Nanobody variants against a DUF306 domain-containing protein

The target was a DUF306 domain-containing protein from Acuticoccus, and the sequence used may represent a single domain of it. Its binding site spanned several strands and the adjoining loops, and held a mixture of aromatic, aliphatic, polar and charged side chains.

Target sequence: MRALPILALLLIAGCQSTSRDTLEGSWASDDGVFVATFDNGAFNSRLTGTGETVVADGRYQRDATGLALSWTSIVANERRAAACQFVASNKLTCTPSVGQPFSMTRVV

Starting nanobody sequence: EVQLVESGGGLVQAGGSLRLSCAASGFTISDYIIYWYRQAPGKQRVVVASINILGKTTYSNSVKGRFTISRDNAKNTVYLQMNSLKPEDTAVYYCARVSPDISDREKHWGQGTQVTVSS

Backbone model:
Amino acid sequence: MRALPILALLLIAGCQSTSRDTLEGSWASDDGVFVATFDNGAFNSRLTGTGETVVADGRYQRDATGLALSWTSIVANERRAAACQFVASNKLTCTPSVGQPFSMTRVV
Amino acid sequence: EVQLVESGGGLVQAGGSLRLSCAASGFTISDYIIYWYRQAPGKQRVVVASINILGKTTYSNSVKGRFTISRDNAKNTVYLQMNSLKPEDTAVYYCARVSPDISDREKHWGQGTQVTVSS
């Protein structure tokens, strides 16, 4: 008559995030210039310090070893991409297709 | 060659005012975010103020209401008007240009100008 009890038992099993799910949230660039925020396949970057100017808005995709970023560069009026790898649980190093490498550390 | 040259520093008594200049050459200053940083003796450089490519300004809490950043595009220069100066404002002040592109991480600094606020 009712199918609700089986679904309630599955919720009690307690889904925990994997280490890959810890990407979501905020990451500060190690040079102190920007903070990137990752949320459900979207990311943006804002300047740190006294500014909150958005400087990148785009998408990310995750795989077993890291993530791929894509965004529109406001300065170049072009699409940009970077490949990022975890070098620690709280640290990413990114190699962009154009420009210089950058690294980020999770903001707790 | 990209250059930033700070000027206008000096010795001033508490409560006084100074106006710093950051003159740019080799690039158009309005195409970049310009930061003022300061570094007190034995401390790390910290952000004081910024002006972005749209002219939006921001300030650290320690200087908000006392300092004003502005830009003169015709002179290719950014200014920092510093009012109601305190001994805690004593530092070397640097301007820096920062690209709004997150993949352009090369930051260019001036040589700095000393500000000393006596009590």

All structures and outcomes described here were computed rather than measured, so they are plausible but unverified. Each design carried one substitution in the nanobody (the binder) and was compared with the template, meaning the best design up to that point. The starting nanobody was the first template. CDR1, CDR2 and CDR3 are its antigen-binding loops.

When the binder carried D101A, its predicted affinity for the target fell. In the template, Asp101 of CDR3 formed a hydrogen bond with target Ser73 and a salt bridge with target Arg80. The methyl side chain of alanine can do neither, which probably explained the loss. The design could not be placed reliably on the target, so its own contacts were unknown.

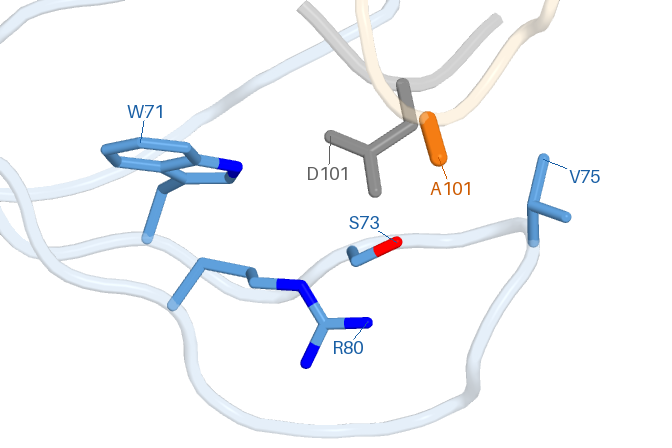
D101A laid onto the template's pose, with the old side chain in gray, the new one in orange and target Trp71, Ser73, Val75 and Arg80 in blue. Only one of the repeated predictions is pictured each time, with dashes for its possible hydrogen bonds; some don't hold up in repeat predictions, and the text doesn't count them.

The predicted effect of S103F was to weaken binding. Ser103 of CDR3 had rested against target Trp71 and Pro96 and hydrogen-bonded to the backbone of target Val98, while its own backbone paired with that of target Gln100. With phenylalanine, no dependable binding mode emerged. A large ring without a hydroxyl was probably a poor fit where the loop ran so close to the target, even with aromatic residues nearby.

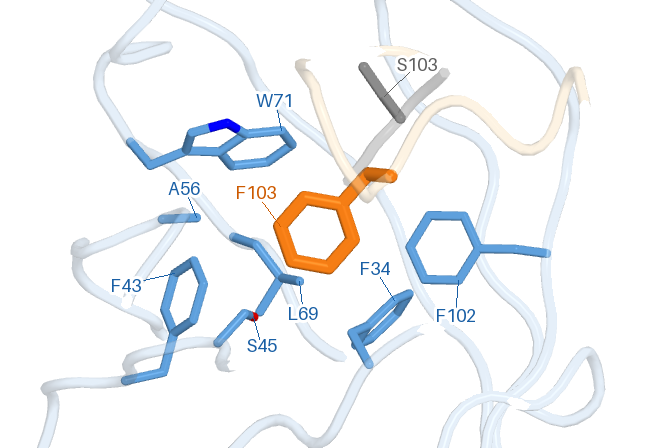
S103F, with target residues including Phe34, Phe43, Trp71 and Phe102.

In this binder, V98G reduced modelled binding. Binder Val98, near the beginning of CDR3, had made a nonpolar contact with target Val33, and the position of the glycine design was uncertain. Glycine both removes the side chain and frees the backbone, so lost packing or a looser loop could have been responsible.

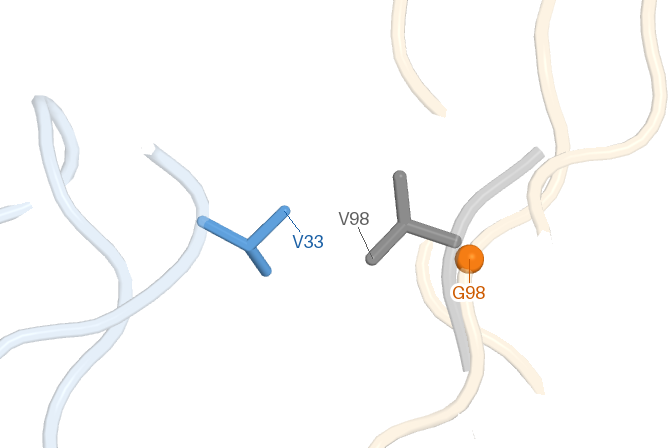
V98G in the binder, with target Val33.

Given D101N, predicted binding dropped. Asparagine is about the size of aspartate and can still form hydrogen bonds, so in principle it could have partnered target Ser73. It is neutral, however, and cannot form a salt bridge with target Arg80. The design had no well-defined pose, and the cost of so modest a change suggested that the negative charge mattered.

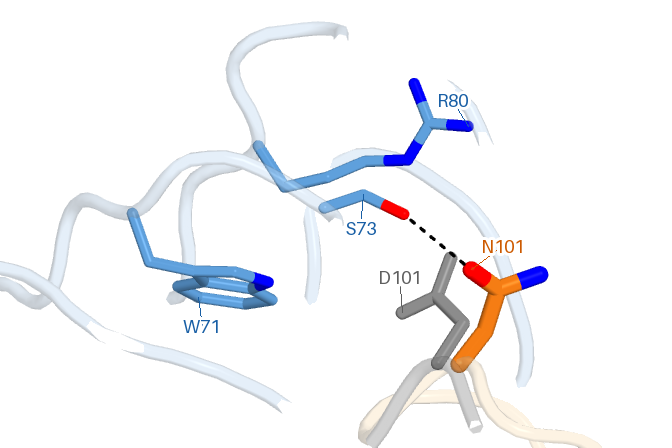
D101N, with target Trp71, Ser73 and Arg80.

For D101S, the prediction was weaker binding than the template's. Serine offers a hydroxyl, but it is uncharged and shorter than the aspartate that had reached target Ser73 and Arg80. No trustworthy complex was obtained. As with asparagine, polarity alone seemed insufficient, and the starting nanobody remained the template.

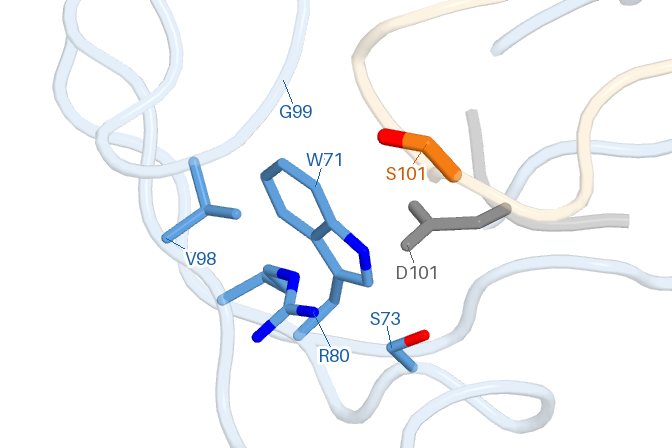
D101S laid onto the template's pose, with target residues including Trp71, Ser73 and Arg80.

When the binder carried L54I, its predicted affinity rose sharply. Leu54 of CDR2 had made no consistent contact with the target, whereas Ile54 lay against target Thr50. Elsewhere, binder Ile53 gained a contact with target Leu47, and binder Ser103 a hydrogen bond to target Arg80. In exchange, binder Ile33 left target Leu47, binder Val98 left target Val33, and binder Asn52 lost its hydrogen bond to target Thr53.

Leucine and isoleucine are equal in size and similarly hydrophobic, so the gain probably came from a shape that seated CDR2 better against this threonine-bearing target loop. The contacts alone did not explain why it was so large. L54I was carried forward in the new template.

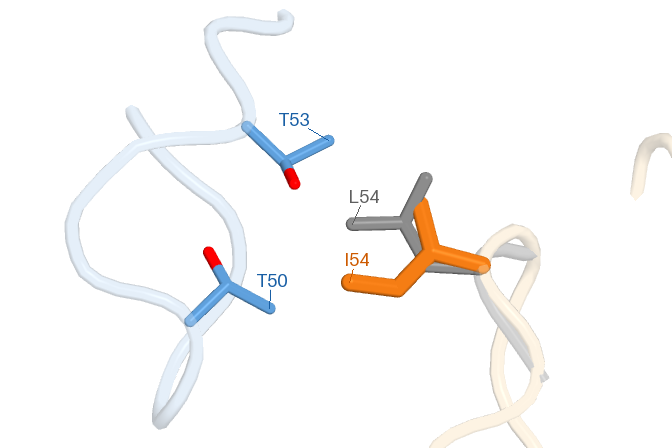
L54I, with the earlier binder laid onto the new pose beside target Thr50 and Thr53.

What E106D did to predicted binding was weaken it greatly. Glu106 of CDR3 had formed a hydrogen bond to target Gln100 through its backbone, and the aspartate design could not be positioned with any certainty. Since aspartate keeps both the backbone and the charge, that contact did not account for the result. The shorter side chain may have supported the loop's conformation less well.

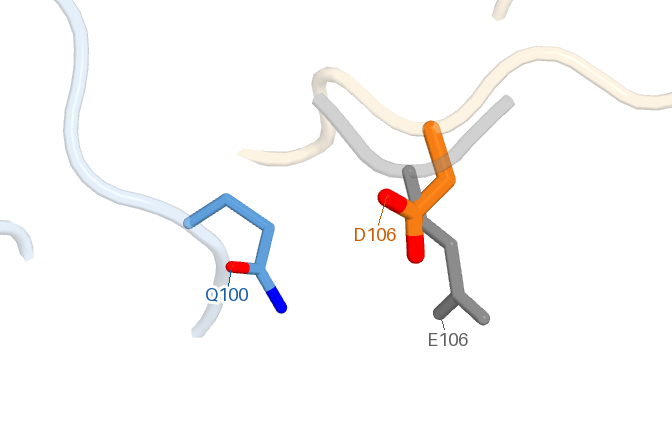
E106D, with target Gln100.

In this binder, I102P severely reduced computed binding. Ile102 of CDR3 had sat in a hydrophobic cluster formed by target Phe34, Phe43, Ala56, Trp71 and Phe102. The proline design yielded no convincing arrangement with the target. Proline reaches less far than isoleucine and constrains the backbone, so it probably filled this largely aromatic surface less well, distorted the loop, or both.

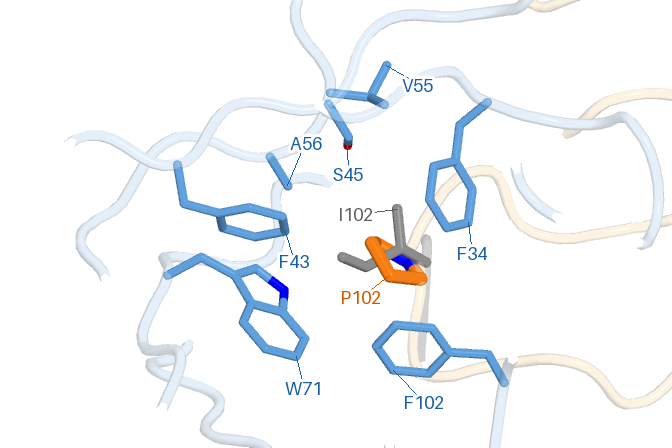
I102P in the binder, with target residues including Phe34, Phe43, Ala56, Trp71 and Phe102.

Given D101S, this time on the L54I template, predicted binding dropped steeply. Here binder Asp101 had touched target Val75 as well as bonding to target Ser73 and Arg80. The serine design again lacked a reliable pose, which suggested that the improved CDR2 could not make up for a missing salt bridge.

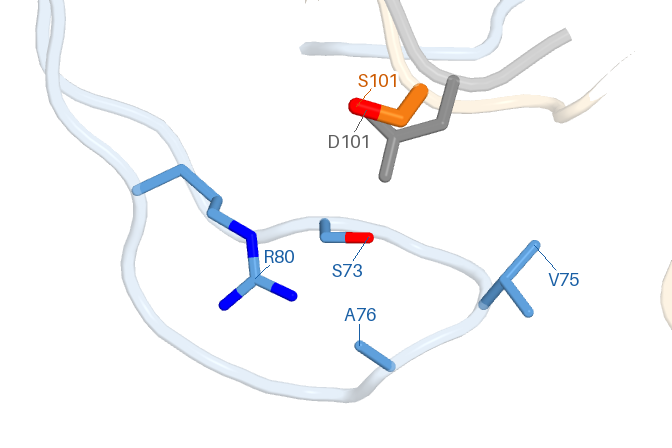
D101S, with target Ser73, Val75, Ala76 and Arg80.

For I53A, the prediction was much weaker binding than the template's. Ile53 of CDR2 had leaned on target Leu47, a contact that appeared with L54I. How the alanine design would sit was unresolved. Its methyl group was probably too short to preserve that hydrophobic packing, and the larger side chain may also have helped to shape CDR2.

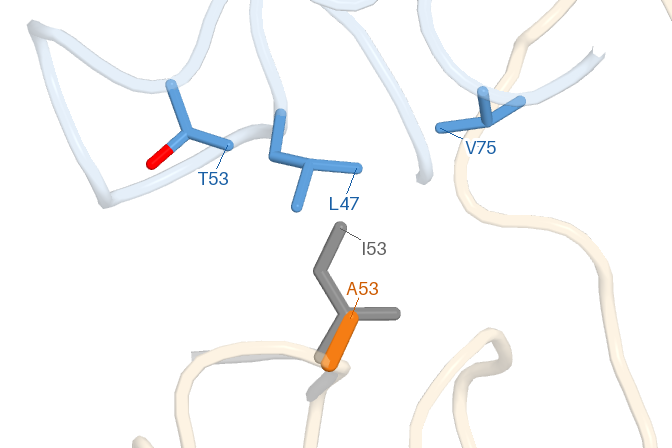
I53A laid onto the template's pose, with target Leu47, Thr53 and Val75.

When the binder carried D101G, its expected affinity fell a long way. Glycine left no side chain to take over the interactions of binder Asp101 with target Ser73, Val75 and Arg80, and the design had no clear placement. Extra flexibility may have contributed, but the simplest explanation shared with alanine, asparagine and serine was the loss of the carboxylate.

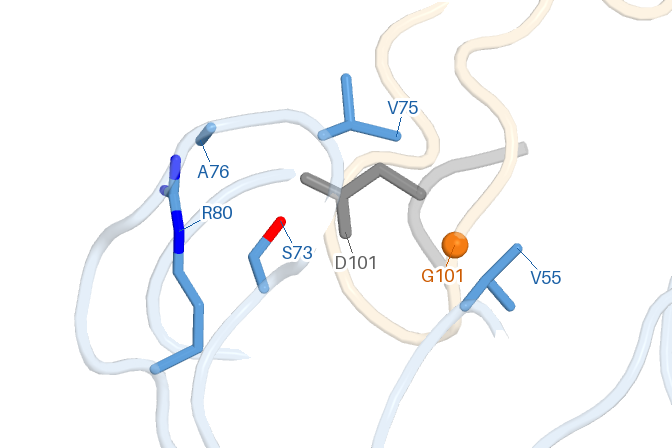
D101G, with target Val55, Ser73, Val75, Ala76 and Arg80.

The predicted effect of K56S was to leave binding about as it was. Lys56 of CDR2 had lain against target Gly49, while Ser56 made no lasting contact. The lysine had no salt bridge with the target, and apparently neither its charge nor its packing contributed much. The template kept Lys56.

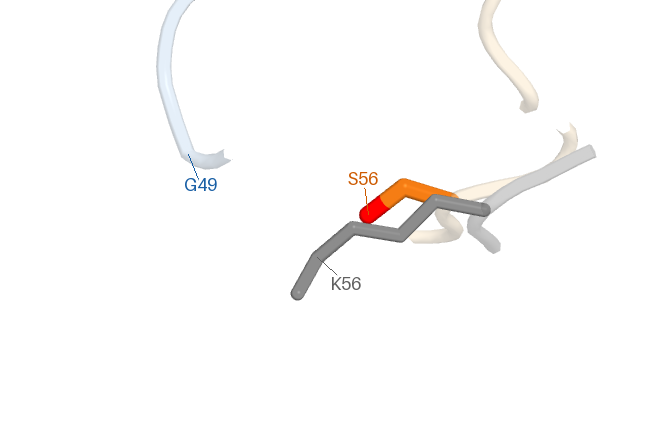
K56S, with target Gly49.

In this binder, S99A greatly reduced predicted binding. Ser99 of CDR3 had only grazed target Val33, yet the alanine design could not be modelled in a dependable position. Direct contacts did not explain this. Because the substitution removes only a hydroxyl, one possibility was that this group helped to hold CDR3 in shape from within the binder.

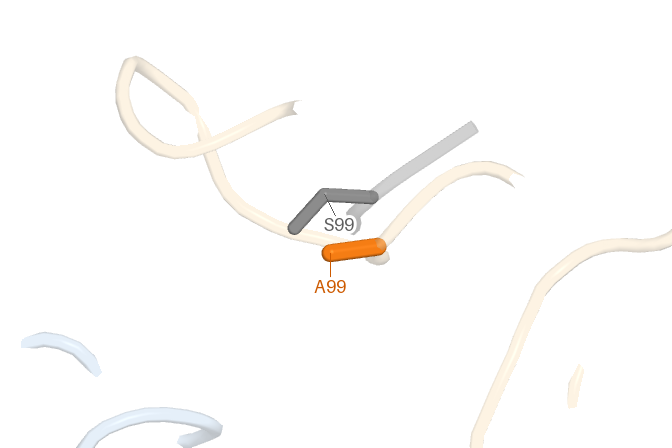
S99A, with no target residue near enough to be drawn.

Given R105N, modelled binding dropped heavily. Arg105 of CDR3 had formed a salt bridge with target Asp31, packed against target Gln100 and Phe102, and hydrogen-bonded to that same glutamine through its backbone. Arginine suits such a spot because its long side chain can lie along neighbouring residues while presenting a positive charge. Short, neutral asparagine probably did neither job, although the design's pose was too uncertain to show this.

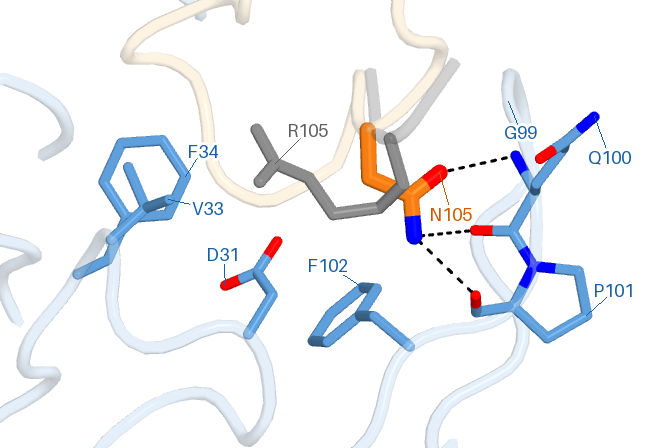
R105N, with target residues including Asp31, Phe34, Gln100 and Phe102.

For K56Y, the prediction was stronger binding than the template's. Where binder Lys56 had touched only target Gly49, Tyr56 lay against both Thr48 and Gly49 of the target. Ile33 of CDR1 also gained a contact with target Val33, while binder Ser103 lost its hydrogen bond to target Arg80. A flat ring can pack well over the backbone that a glycine leaves exposed, which may explain why tyrosine helped where lysine and serine had been interchangeable. K56Y joined L54I in the template.

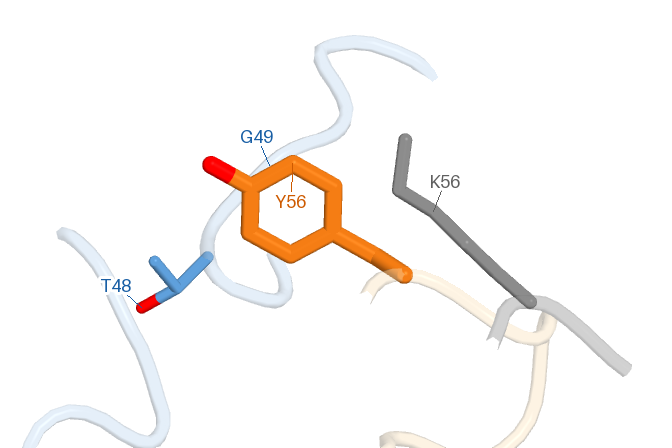
K56Y, with target Thr48 and Gly49.

When this updated binder carried I102P, its predicted affinity fell sharply. This time the contacts could be read: binder Pro102 still touched target Phe34, Ala56, Trp71 and Phe102, but no longer reached target Phe43. Binder Ile33 shifted from target Val33 to Leu47, and binder Pro100 met target Val55. Binder Asn52 traded a hydrogen bond to the backbone of target Thr48 for contact with target Leu47, and binder Tyr35 lost its hydrogen bond to the backbone of target Asp31. Proline thus fared badly on both templates, plausibly because it filled the cluster incompletely and altered how the loops sat.

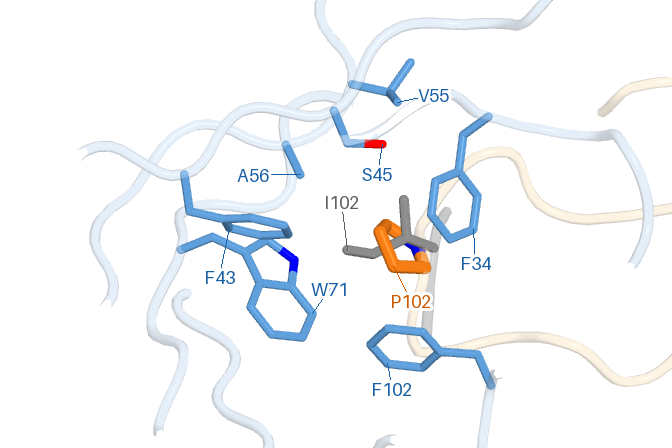
I102P in the Tyr56 binder, with target residues including Phe34, Phe43, Val55, Trp71 and Phe102.

What D104Y did to computed binding was leave it roughly unchanged. Asp104 of CDR3 had only brushed target Gln100, whereas Tyr104 rested on target Val98 and Gly99. Next to it, binder Ser103 regained a hydrogen bond to target Arg80 but lost contact with target Pro96. These changes may have offset one another, or the new packing may have been worth little. The substitution was not kept.

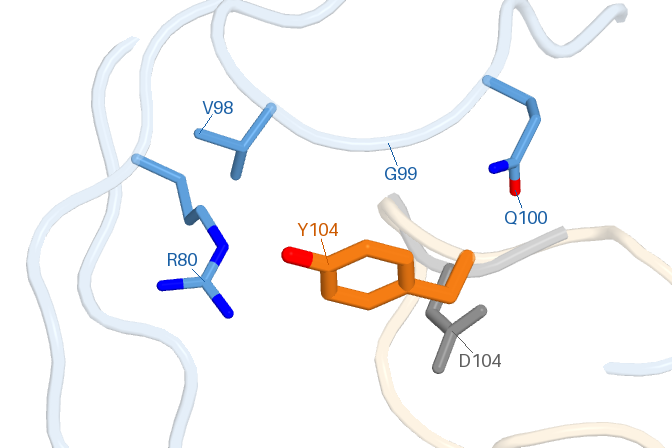
D104Y, with target Arg80, Val98, Gly99 and Gln100.

In this binder, N52D boosted predicted binding. Asn52 of CDR2 had hydrogen-bonded to the backbone of target Thr48, while Asp52 bonded to target Thr53 and lay against target Leu47. Binder Ile33 moved from target Val33 to Leu47, binder Ile53 met target Thr53, and binder Tyr56 took over the contact with target Thr50 from binder Ile54. The hydrogen bond from binder Tyr35 to the backbone of target Asp31 was lost.

A carboxylate is a strong acceptor for a threonine hydroxyl, which may have helped to settle CDR2. Asparagine had also reached target Thr53 in the starting nanobody, so the gain may have reflected the quality of that bond or the repacking around it. N52D was carried into the template.

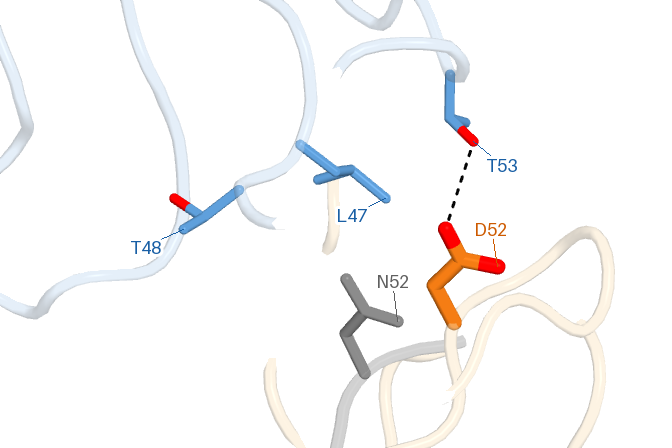
N52D, with target Leu47, Thr48 and Thr53.

Given I54F, predicted binding stayed about level. In this template binder Ile54 rested on target Thr53, and Phe54 did the same, although neighbouring binder Ile53 lost its contact with that threonine. The position therefore did not seem to need isoleucine's particular branching, at least in this setting, but the larger ring brought no evident benefit. Ile54 was retained.

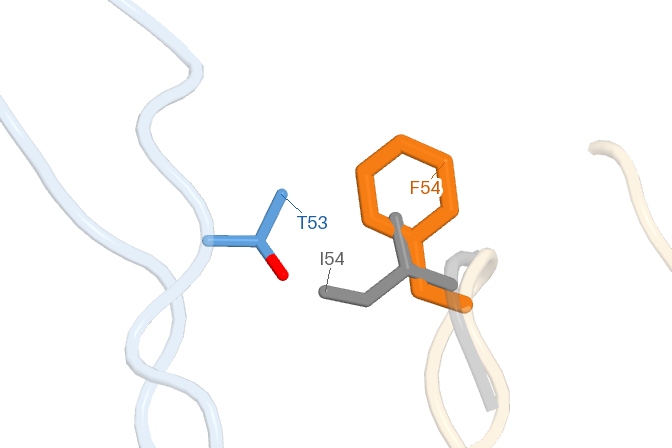
I54F, with target Thr53.

The best design overall combined N52D, L54I and K56Y, all in CDR2. It was predicted to bind far better than the starting nanobody, and its interface was modelled with confidence.

Final nanobody sequence: EVQLVESGGGLVQAGGSLRLSCAASGFTISDYIIYWYRQAPGKQRVVVASIDIIGYTTYSNSVKGRFTISRDNAKNTVYLQMNSLKPEDTAVYYCARVSPDISDREKHWGQGTQVTVSS

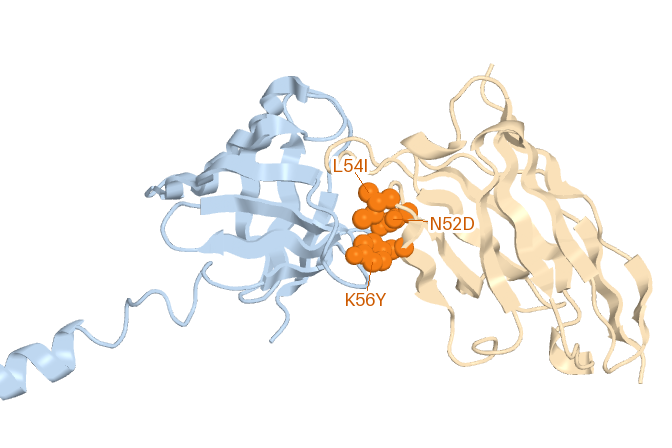
The whole final complex, with the target in pale blue, the binder in pale orange and the side chains that differ from the start as orange spheres.

The predictions favored a binder whose CDR3 carried the core of the interface. That meant a bulky aliphatic residue, Ile102, against target Phe34, Phe43 and Trp71, with a matched charge on either side: acidic binder Asp101 for target Arg80 and Ser73, and long, basic binder Arg105 for target Asp31. They also favored small, polar Ser103 where the binder's backbone met target Gln100, and keeping binder Val98, Ser99 and Glu106, whose side chains may have supported the loop's shape.

In CDR2, the predictions favored aspartate at 52 to accept a hydrogen bond from target Thr53, a sizeable hydrophobic residue such as isoleucine at 53, and tyrosine at 56 along target Thr48 to Thr50. At binder position 54 they preferred isoleucine to leucine, with phenylalanine a comparable alternative in the final template, while position 104 accepted either aspartate or tyrosine. They argued against removing the binder's charges at 101 or 105, placing proline at 102 or a large ring at 103, and trimming the side chains at 53, 98, 99 or 106.